The target is a transcriptional regulator from Fusibacter, or possibly one domain of it. Its site combines helices, loops and strands, with exposed aromatic and aliphatic side chains lying among acidic ones.

Target sequence: MDEKMRHENSLLKLETLLEALAELKGQCAVQLIHDLNSDQLTVKQLEYLKLIDEFEATTISNLAEILDLKKPTVTETVHKLQKLDCVMKHQCSMDGRIYYITLTDKGEKLARLDQRSYNYLVEKIAERLETEEIELLILLLEKLTI

Starting minibinder, 87 residues: ESELEELIRLMEEIEATIEELRERLKNRSGSDAEMLERTAEGFRRYLERLRRKIASGSPAINYRTTLRIVRAQLAFYDELLDAYPPQ

A model of the two together, with the target as the first chain:
């Protein structure tokens, strides 16, 4: 009776705390985007940046094939990203129809936004927890990983 | 042929294609050779990560999507082969 209610209250508290951590990570991501003057970047544009980042350099044709989109659609999106200073285009000298697409420094930071927002979250946690508390948190979280 | 066996075969084929492209660009200078090395280096890191996931038996591999990515990259290198005939 008393144990069942305490367990249910603990699960409710845990749910609330997990939501708060997710919000904090989201706030870190928003701040990173804001710091890069990229508040208007769409989820689709971020998907392009992540994909280009995986290959360091790619082409319009390759992006179109992987994303299952028409080349004109991909070309338009890459043009917008170039105007936002997120990508660069490099024309192939042997075949002028081939453009290599690479990330700028800004584009690379945006492509890695998720990892960078986790880094910021860890920094915020470290500001509030002692080393021993961080070590205990790690131990508990390791029980949850599959 | 299973999806895993096809993936491994394509990964080996891409590596061989990259080595052929490097031979065709040997002693050439310019941005094309630099961009080839960048695409090759980037894709080798991707393949290395993929090999580690395969070796660990990771359930996170989406073979259909991974095969599409690898096939697209092979097609890209095959286009480059056409643009750079043997010396």
């Amino acid at each position: 009776m008393d144990e069942k209610m305490r367990h249910e209250n603990s699960l409710l508290k845990l749910e609330t705390l997990l939501e708060a951590l997710a919000e904090l990570k989201g706030q870190c991501a928003v701040q990173l985007i804001h710091d890069l003057n990229s508040d208007q970047l769409t989820v689709k544009q971020l998907e392009y940046l992540k994909l280009i980042d995986e290959f360091e350099a790619t082409t319009i044709s390759n992006l179109a094939e992987i994303l299952d989109l028409k080349k004109p659609t991909v070309t338009e999106t890459v043009h917008k990203l170039q105007k936002l200073d997120c990508v660069m285009k490099h024309q192939c000298s042997m075949d002028g129809r081939i453009y290599y697409i690479t990330l700028t420094d800004k584009g690379e930071k945006l492509a890695r936004l998720d990892q960078r927002s986790y880094n910021y979250l860890v920094e915020k946690i470290a500001e509030r927890l002692e080393t021993e508390e961080i070590e205990l948190l790690i131990l508990l979280l390791e029980k949850l990983t599959i | 042929e299973s999806e895993l066996e096809e993936l491994i075969r394509l990964m080996e084929e891409i590596e061989a294609t990259i080595e052929e492209l490097r031979e065709r660009l040997k002693n050439r200078s310019g941005s094309d050779a630099e961009m080839l090395e960048r695409t090759a280096e980037g894709f080798r890191r991707y393949l290395e990560r993929l090999r580690r996931k395969i070796a660990s038996g990771s359930p996170a591999i989406n073979y259909r999507t991974t095969l599409r990515i690898v096939r697209a990259q092979l097609a890209f290198y095959d286009e480059l082969l056409d643009a750079y005939p043997p010396q």

One part of the site runs from target E54 to D68, and the other from target H90 to T102. The binder meets both with its second and third helices. The structures and binding effects described here, however plausible, are computed predictions and have not been measured. Each mutant is made from the best design so far and compared with it.

We begin with D32P in helix 2, where binder D32 rests against target C92 and S93 and hydrogen-bonds to S93, including its backbone. The mutant is predicted to underperform the starting design by a wide margin. No reliable bound arrangement emerges. Proline cannot reproduce the aspartate's hydrogen bonds and may also distort the helix.

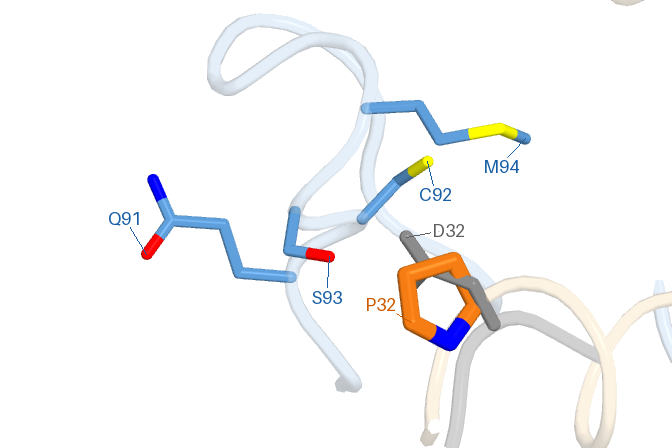
D32P near target Q91, C92, S93 and M94, with the old side chain gray, the new one orange and target residues blue. Here and below, any dashes link polar atoms that lie close in one sampled model; the discussion ignores those that don't recur across predictions.

S31G removes the side chain of the neighbouring serine, which only grazes target Q91. Compared with the starting design, it produces about equivalent predicted binding. Glycine makes no lasting contact, so the serine probably contributes little. The replacement is not kept.

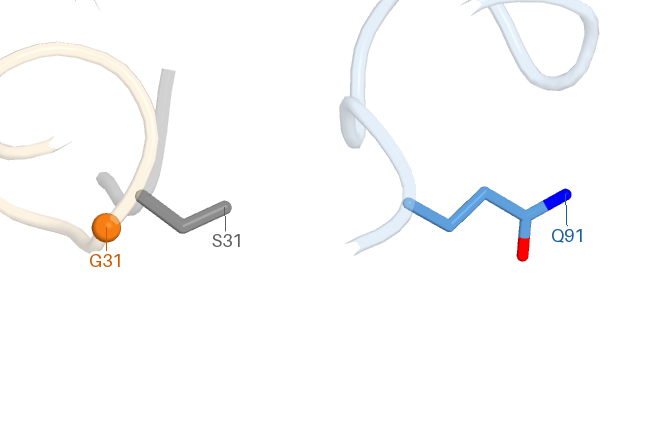
S31G beside target Q91.

The next mutant pairs M35S with G42A in helix 2. Binder M35 lies against target H90 and Y100, while G42 skims target E54, F55 and E56. Following these replacements, the binder is expected to bind more strongly, and both are carried forward. S35 hardly reaches target Y100, but binder D32 now hydrogen-bonds to that tyrosine and L36 leans on it. Binder A42 meets target E56, and T39 bonds to the backbone of target F55, although the salt bridge from binder R45 to target E56 is lost. Less bulk may let the helix settle closer, and alanine may stabilize it, but the two effects cannot be separated.

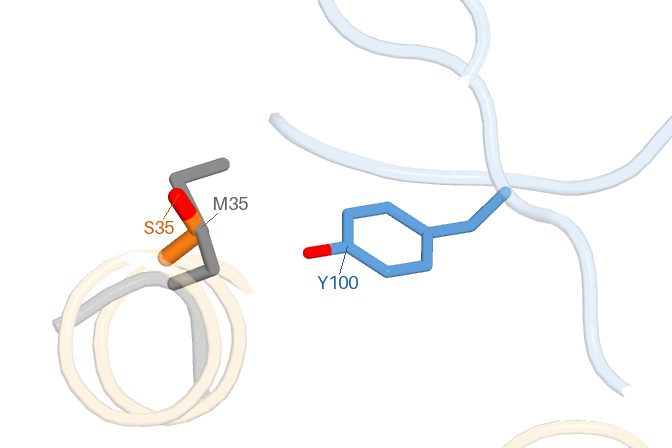
M35S beside target Y100, with the old binder laid onto the new pose.

S31G is tried in this new background, where the serine has no stable contact. In predicted binding, it leaves the binder about on par with the best design so far. Glycine finds no partner either, and serine stays.

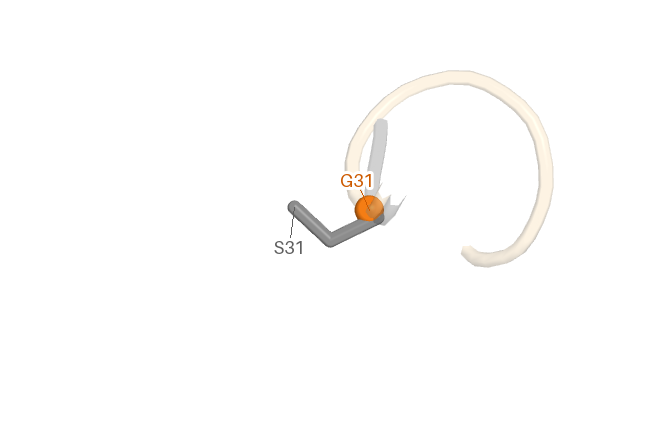
S31G, with no target residue close enough to be drawn.

In helix 3, F76N replaces a ring that sits against target T59 and Y100. Given this replacement, we would expect greatly diminished binding. The mutant cannot be placed on the target with confidence. A small polar amide is probably a poor substitute for a broad nonpolar ring.

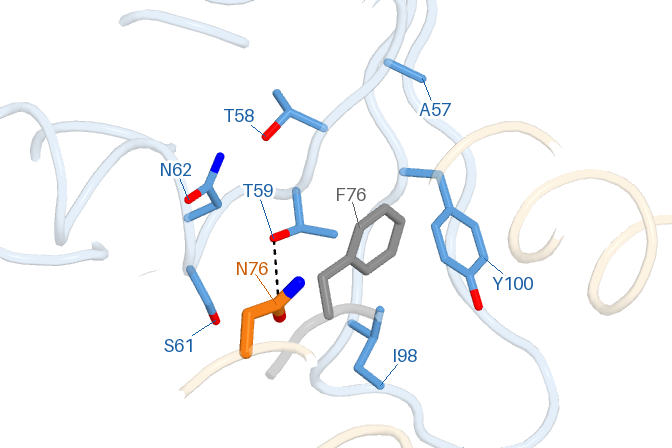
F76N among target A57, T58, T59, N62, I98 and Y100.

F76G with L80R changes that same ring along with a leucine that touches target I98. With both present, the binder's hold is predicted to loosen sharply. Again no convincing complex forms. Glycine presumably leaves a gap, while arginine brings charge to a nonpolar contact, and either could be responsible.

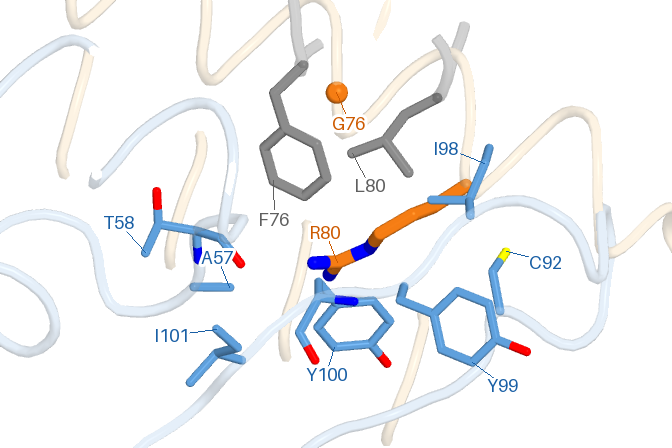
F76G and L80R laid onto the earlier design's pose, near target A57, T58, C92, I98 and Y100.

L36F enlarges the helix 2 leucine that leans on target Y100. In the calculation, this mutant falls far short of the best design so far. It has no dependable bound position. Both side chains are hydrophobic, so the likely problem is shape: a rigid ring may crowd the interface or the binder's own core.

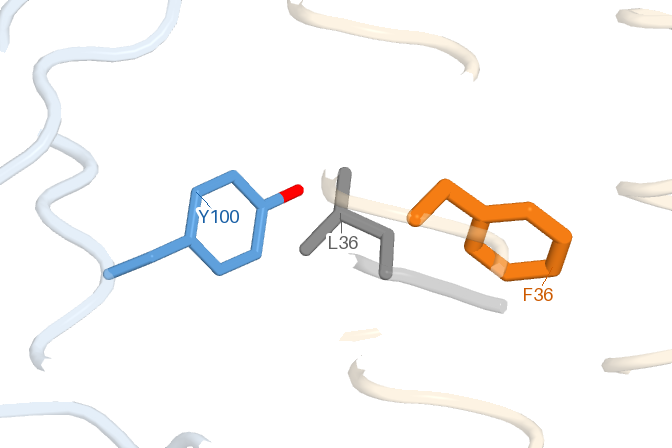
L36F beside target Y100.

Q73R alters a helix 3 glutamine that touches target F55 and hydrogen-bonds to target N62. Compared with the best design so far, it produces tighter predicted binding and is kept. Arginine preserves the bond to N62 and adds one to the backbone of target A57. Its greater reach probably lets it link these two points, and positive charge may suit the acidic surroundings.

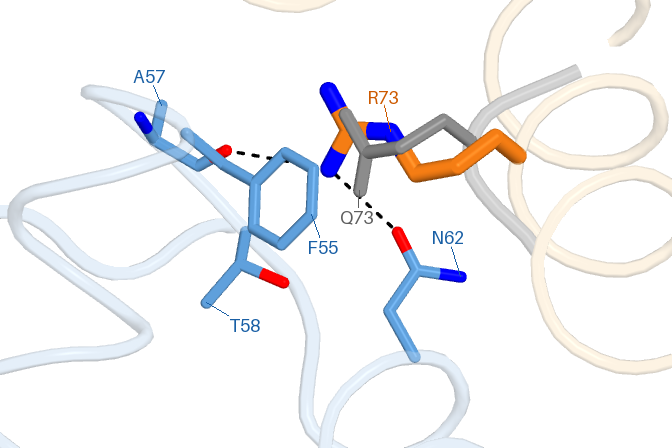
Q73R among target F55, A57, T58 and N62.

Now S35I, R38K and R73Y come together. Binder S35 at this stage contacts target Y100, R38 contacts target E56, and R73 makes the bonds just described. Following these replacements, the modelled binder binds more strongly, and all three are carried forward. I35 and K38 keep their predecessors' partners. Y73 retains the bond to the target A57 backbone, bonds to target T58, and fits against target F55, T58, N62 and I66. A ring that fills space while offering a hydroxyl is an attractive explanation, though no mutant isolates it.

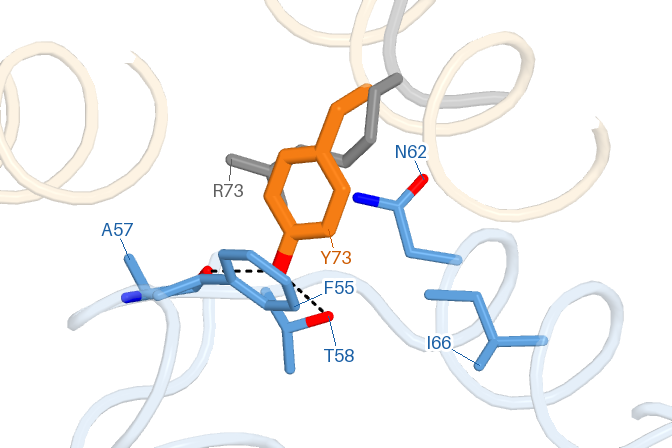
R73Y among target F55, A57, T58, N62 and I66.

R68N shortens a helix 3 arginine that now lies against target D68 and forms a salt bridge with it. In predicted binding, this makes the binder far inferior to the best design so far. Asparagine merely brushes target E65 and I66, and binder L80 loses contact with target I98. The acidic edge of the site seems to call for arginine's length and charge.

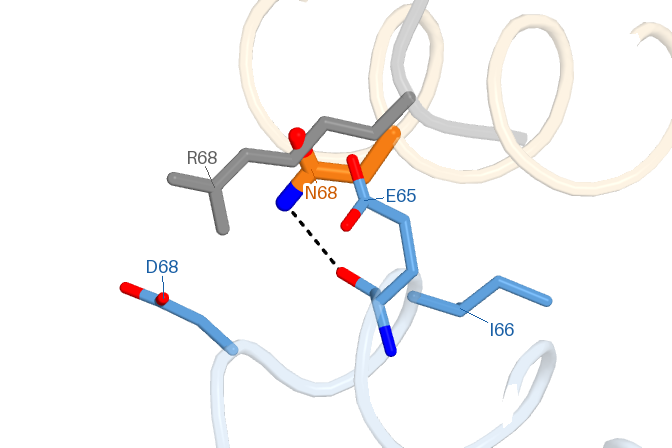
Binder R68N near target E65, I66 and D68.

Consider F76D, A83M and Y84Q together. Binder F76 covers target T59 and Y100, A83 grazes target M94, D95 and I98, and the loop residue Y84 rests on target C92 and M94. Given these replacements, expected binding is severely diminished. No trustworthy complex is available to inspect. Burying a carboxylate in place of the ring is probably costly, but the other replacements may contribute.

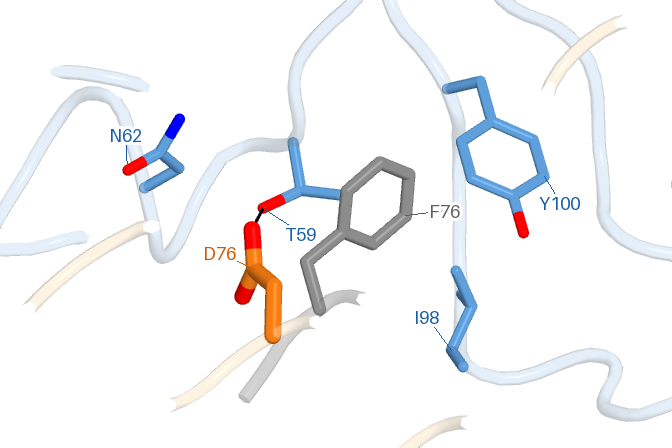
F76D near target T59, N62, I98 and Y100.

Another mutant combines R28Y, S31G and F76H. Binder R28, in a loop, scarcely reaches target M94, S31 has no regular partner, and F76 sits on target T59 and Y100. With all three present, the computed hold loosens greatly. Y28 settles against target M94, but H76 only skims target T59, N62 and Y100, and binder D32 loses its bond to Y100. The added loop contact apparently cannot offset the losses around that tyrosine.

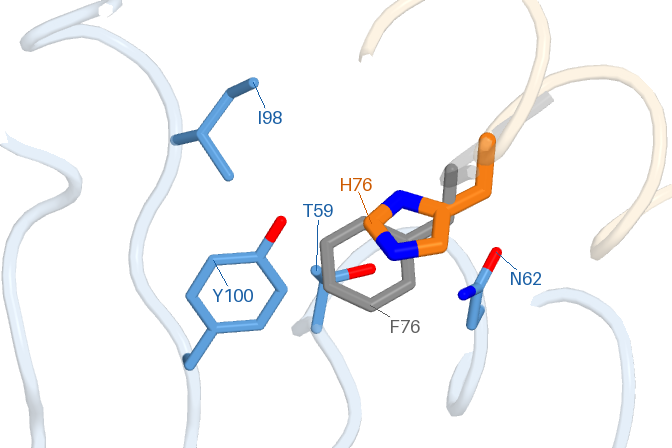
F76H near target T59, N62, I98 and Y100.

I35M, Y46F and E79R change binder residues that touch target Y100, F55 and I98, respectively. The mutant is predicted to underperform the best design so far by a large margin. F46 and R79 keep the same partners, whereas M35 shifts to target T102. Binder Y73 loses its bond to the target A57 backbone, and R68 no longer lies against target D68. The interface may have shifted as a whole, but the contacts do not single out a cause.

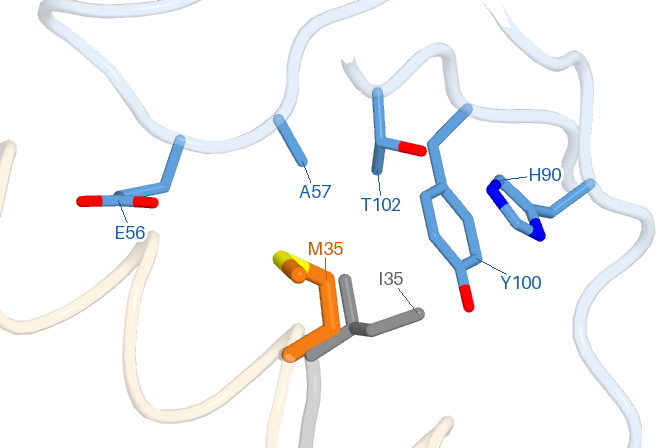
I35M among target E56, A57, H90, Y100 and T102.

F76H is next made alone, exchanging the ring on target T59 and Y100 for an imidazole. Compared with the best design so far, it produces much looser predicted binding. Histidine touches target N62 and Y100 but leaves T59, and binder D32 again parts from Y100. Aromatic character alone seems insufficient, probably because this ring is smaller and more polar.

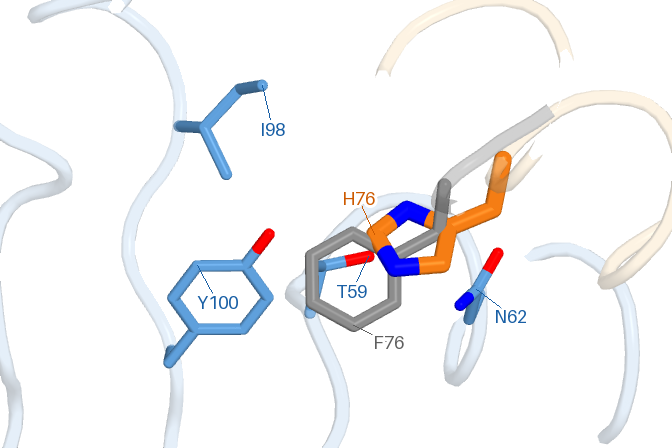
F76H beside target T59, N62, I98 and Y100.

I69R replaces a helix 3 isoleucine nestled against target F55 and I66. Following this replacement, the binder is expected to bind far more weakly. Arginine turns to target E54 and forms a salt bridge, while binder D32 and L36 lose target Y100. The new charge pair probably cannot repay the loss of a snug hydrophobic contact.

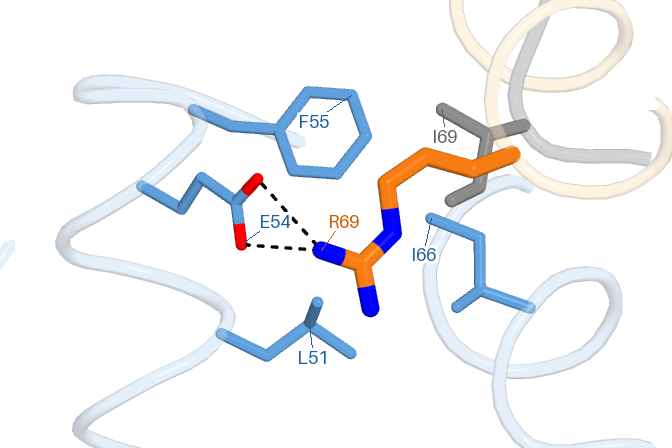
I69R among target L51, E54, F55 and I66.

Y46Q, R68Q and F76W span both helices. Binder Y46 touches target F55, R68 pairs with target D68, and F76 meets target T59 and Y100. In predicted binding, the combination makes the binder inferior to the best design so far. Q46 hydrogen-bonds to target E54, Q68 gives up the salt bridge, and W76 spreads over target A57, T58, T59 and Y100. The setback is smaller than with R68N alone, which hints that a large ring is tolerated at position 76, though tryptophan is not tested separately.

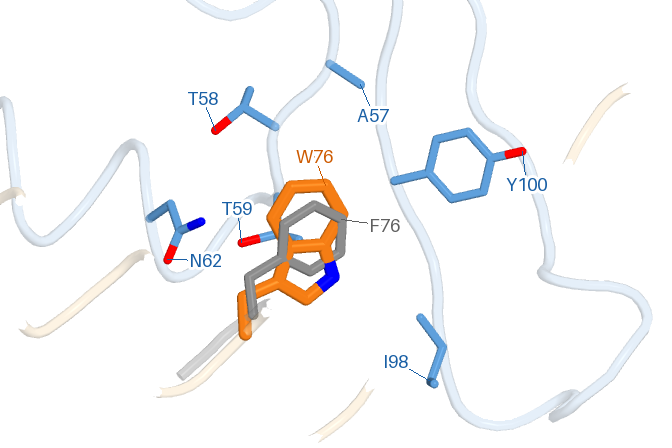
F76W among target A57, T58, T59, N62, I98 and Y100.

S31G and F76H now pair a change at the unengaged serine with one at the ring on target T59 and Y100. Given both, we would expect strongly diminished binding. G31 remains uninvolved, and H76 touches target N62 and Y100 as it does alone. The single mutants point to histidine as the likely cause.

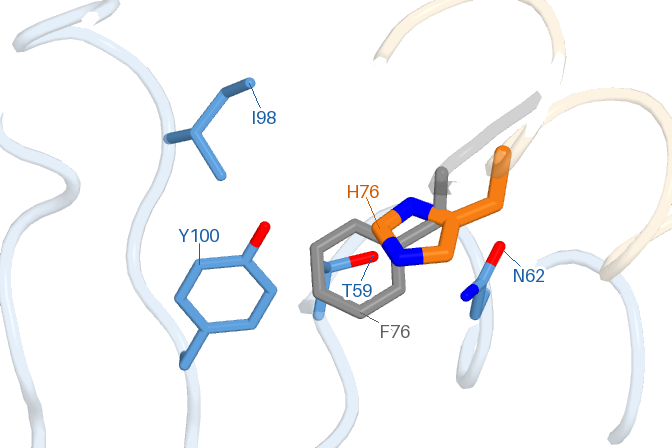
F76H with target T59, N62, I98 and Y100.

A72S is also combined with F76H. Binder A72 tucks against target N62, E65 and I66, one helical turn from the ring on target T59 and Y100. With this pair present, the binder's hold is predicted to loosen greatly. S72 hydrogen-bonds to target N62 but leaves I66, and H76 retains only target Y100. The added bond does not appear to rescue histidine, and serine's own effect remains unknown.

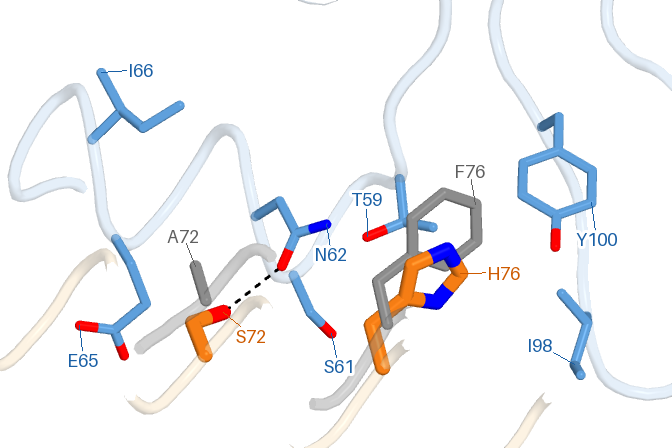
F76H and A72S near target T59, N62, E65, I66 and Y100.

The best design overall is the one produced by S35I, R38K and R73Y. It differs from the start by M35I, R38K, G42A and Q73Y, and it is predicted to bind far better, with a confidently modelled interface.

Final sequence: ESELEELIRLMEEIEATIEELRERLKNRSGSDAEILEKTAEAFRRYLERLRRKIASGSPAINYRTTLRIVRAYLAFYDELLDAYPPQ

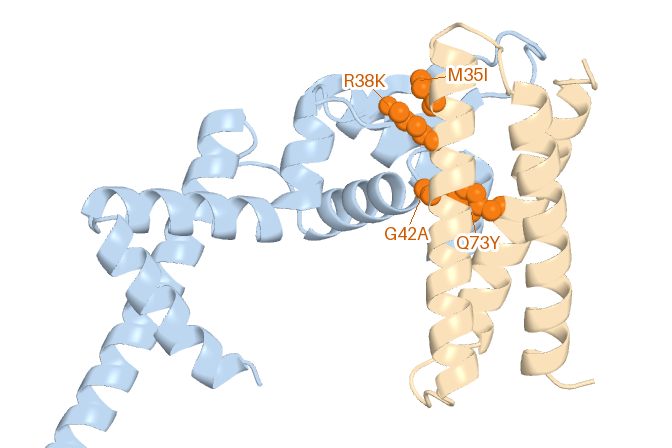
The whole final complex, with the target pale blue, the binder pale orange and side chains that differ from the start as orange spheres.

The predictions favor a closely fitted hydrophobic centre with polar anchors at its edges. On binder helix 3, that means a large nonpolar ring at 76 against target T59 and Y100, isoleucine at 69 against target F55 and I66, and arginine at 68 reaching target D68. Binder position 73 appears to want a side chain long enough to hydrogen-bond to the target A57 backbone, with tyrosine also supplying broad packing.

On binder helix 2, the predictions favor aspartate at 32 for bonds to target S93 and Y100, and leucine at 36 against that same tyrosine. Binder I35, K38 and A42 belong to the preferred combination, although their separate contributions are unresolved, and position 31 accepts serine or glycine. The replacements to avoid are proline at 32, phenylalanine at 36, a short neutral side chain at 68, arginine at 69, and small or polar residues at 76. Even on this acidic site, the predictions favor keeping a fitted hydrophobic contact over trading it for a salt bridge.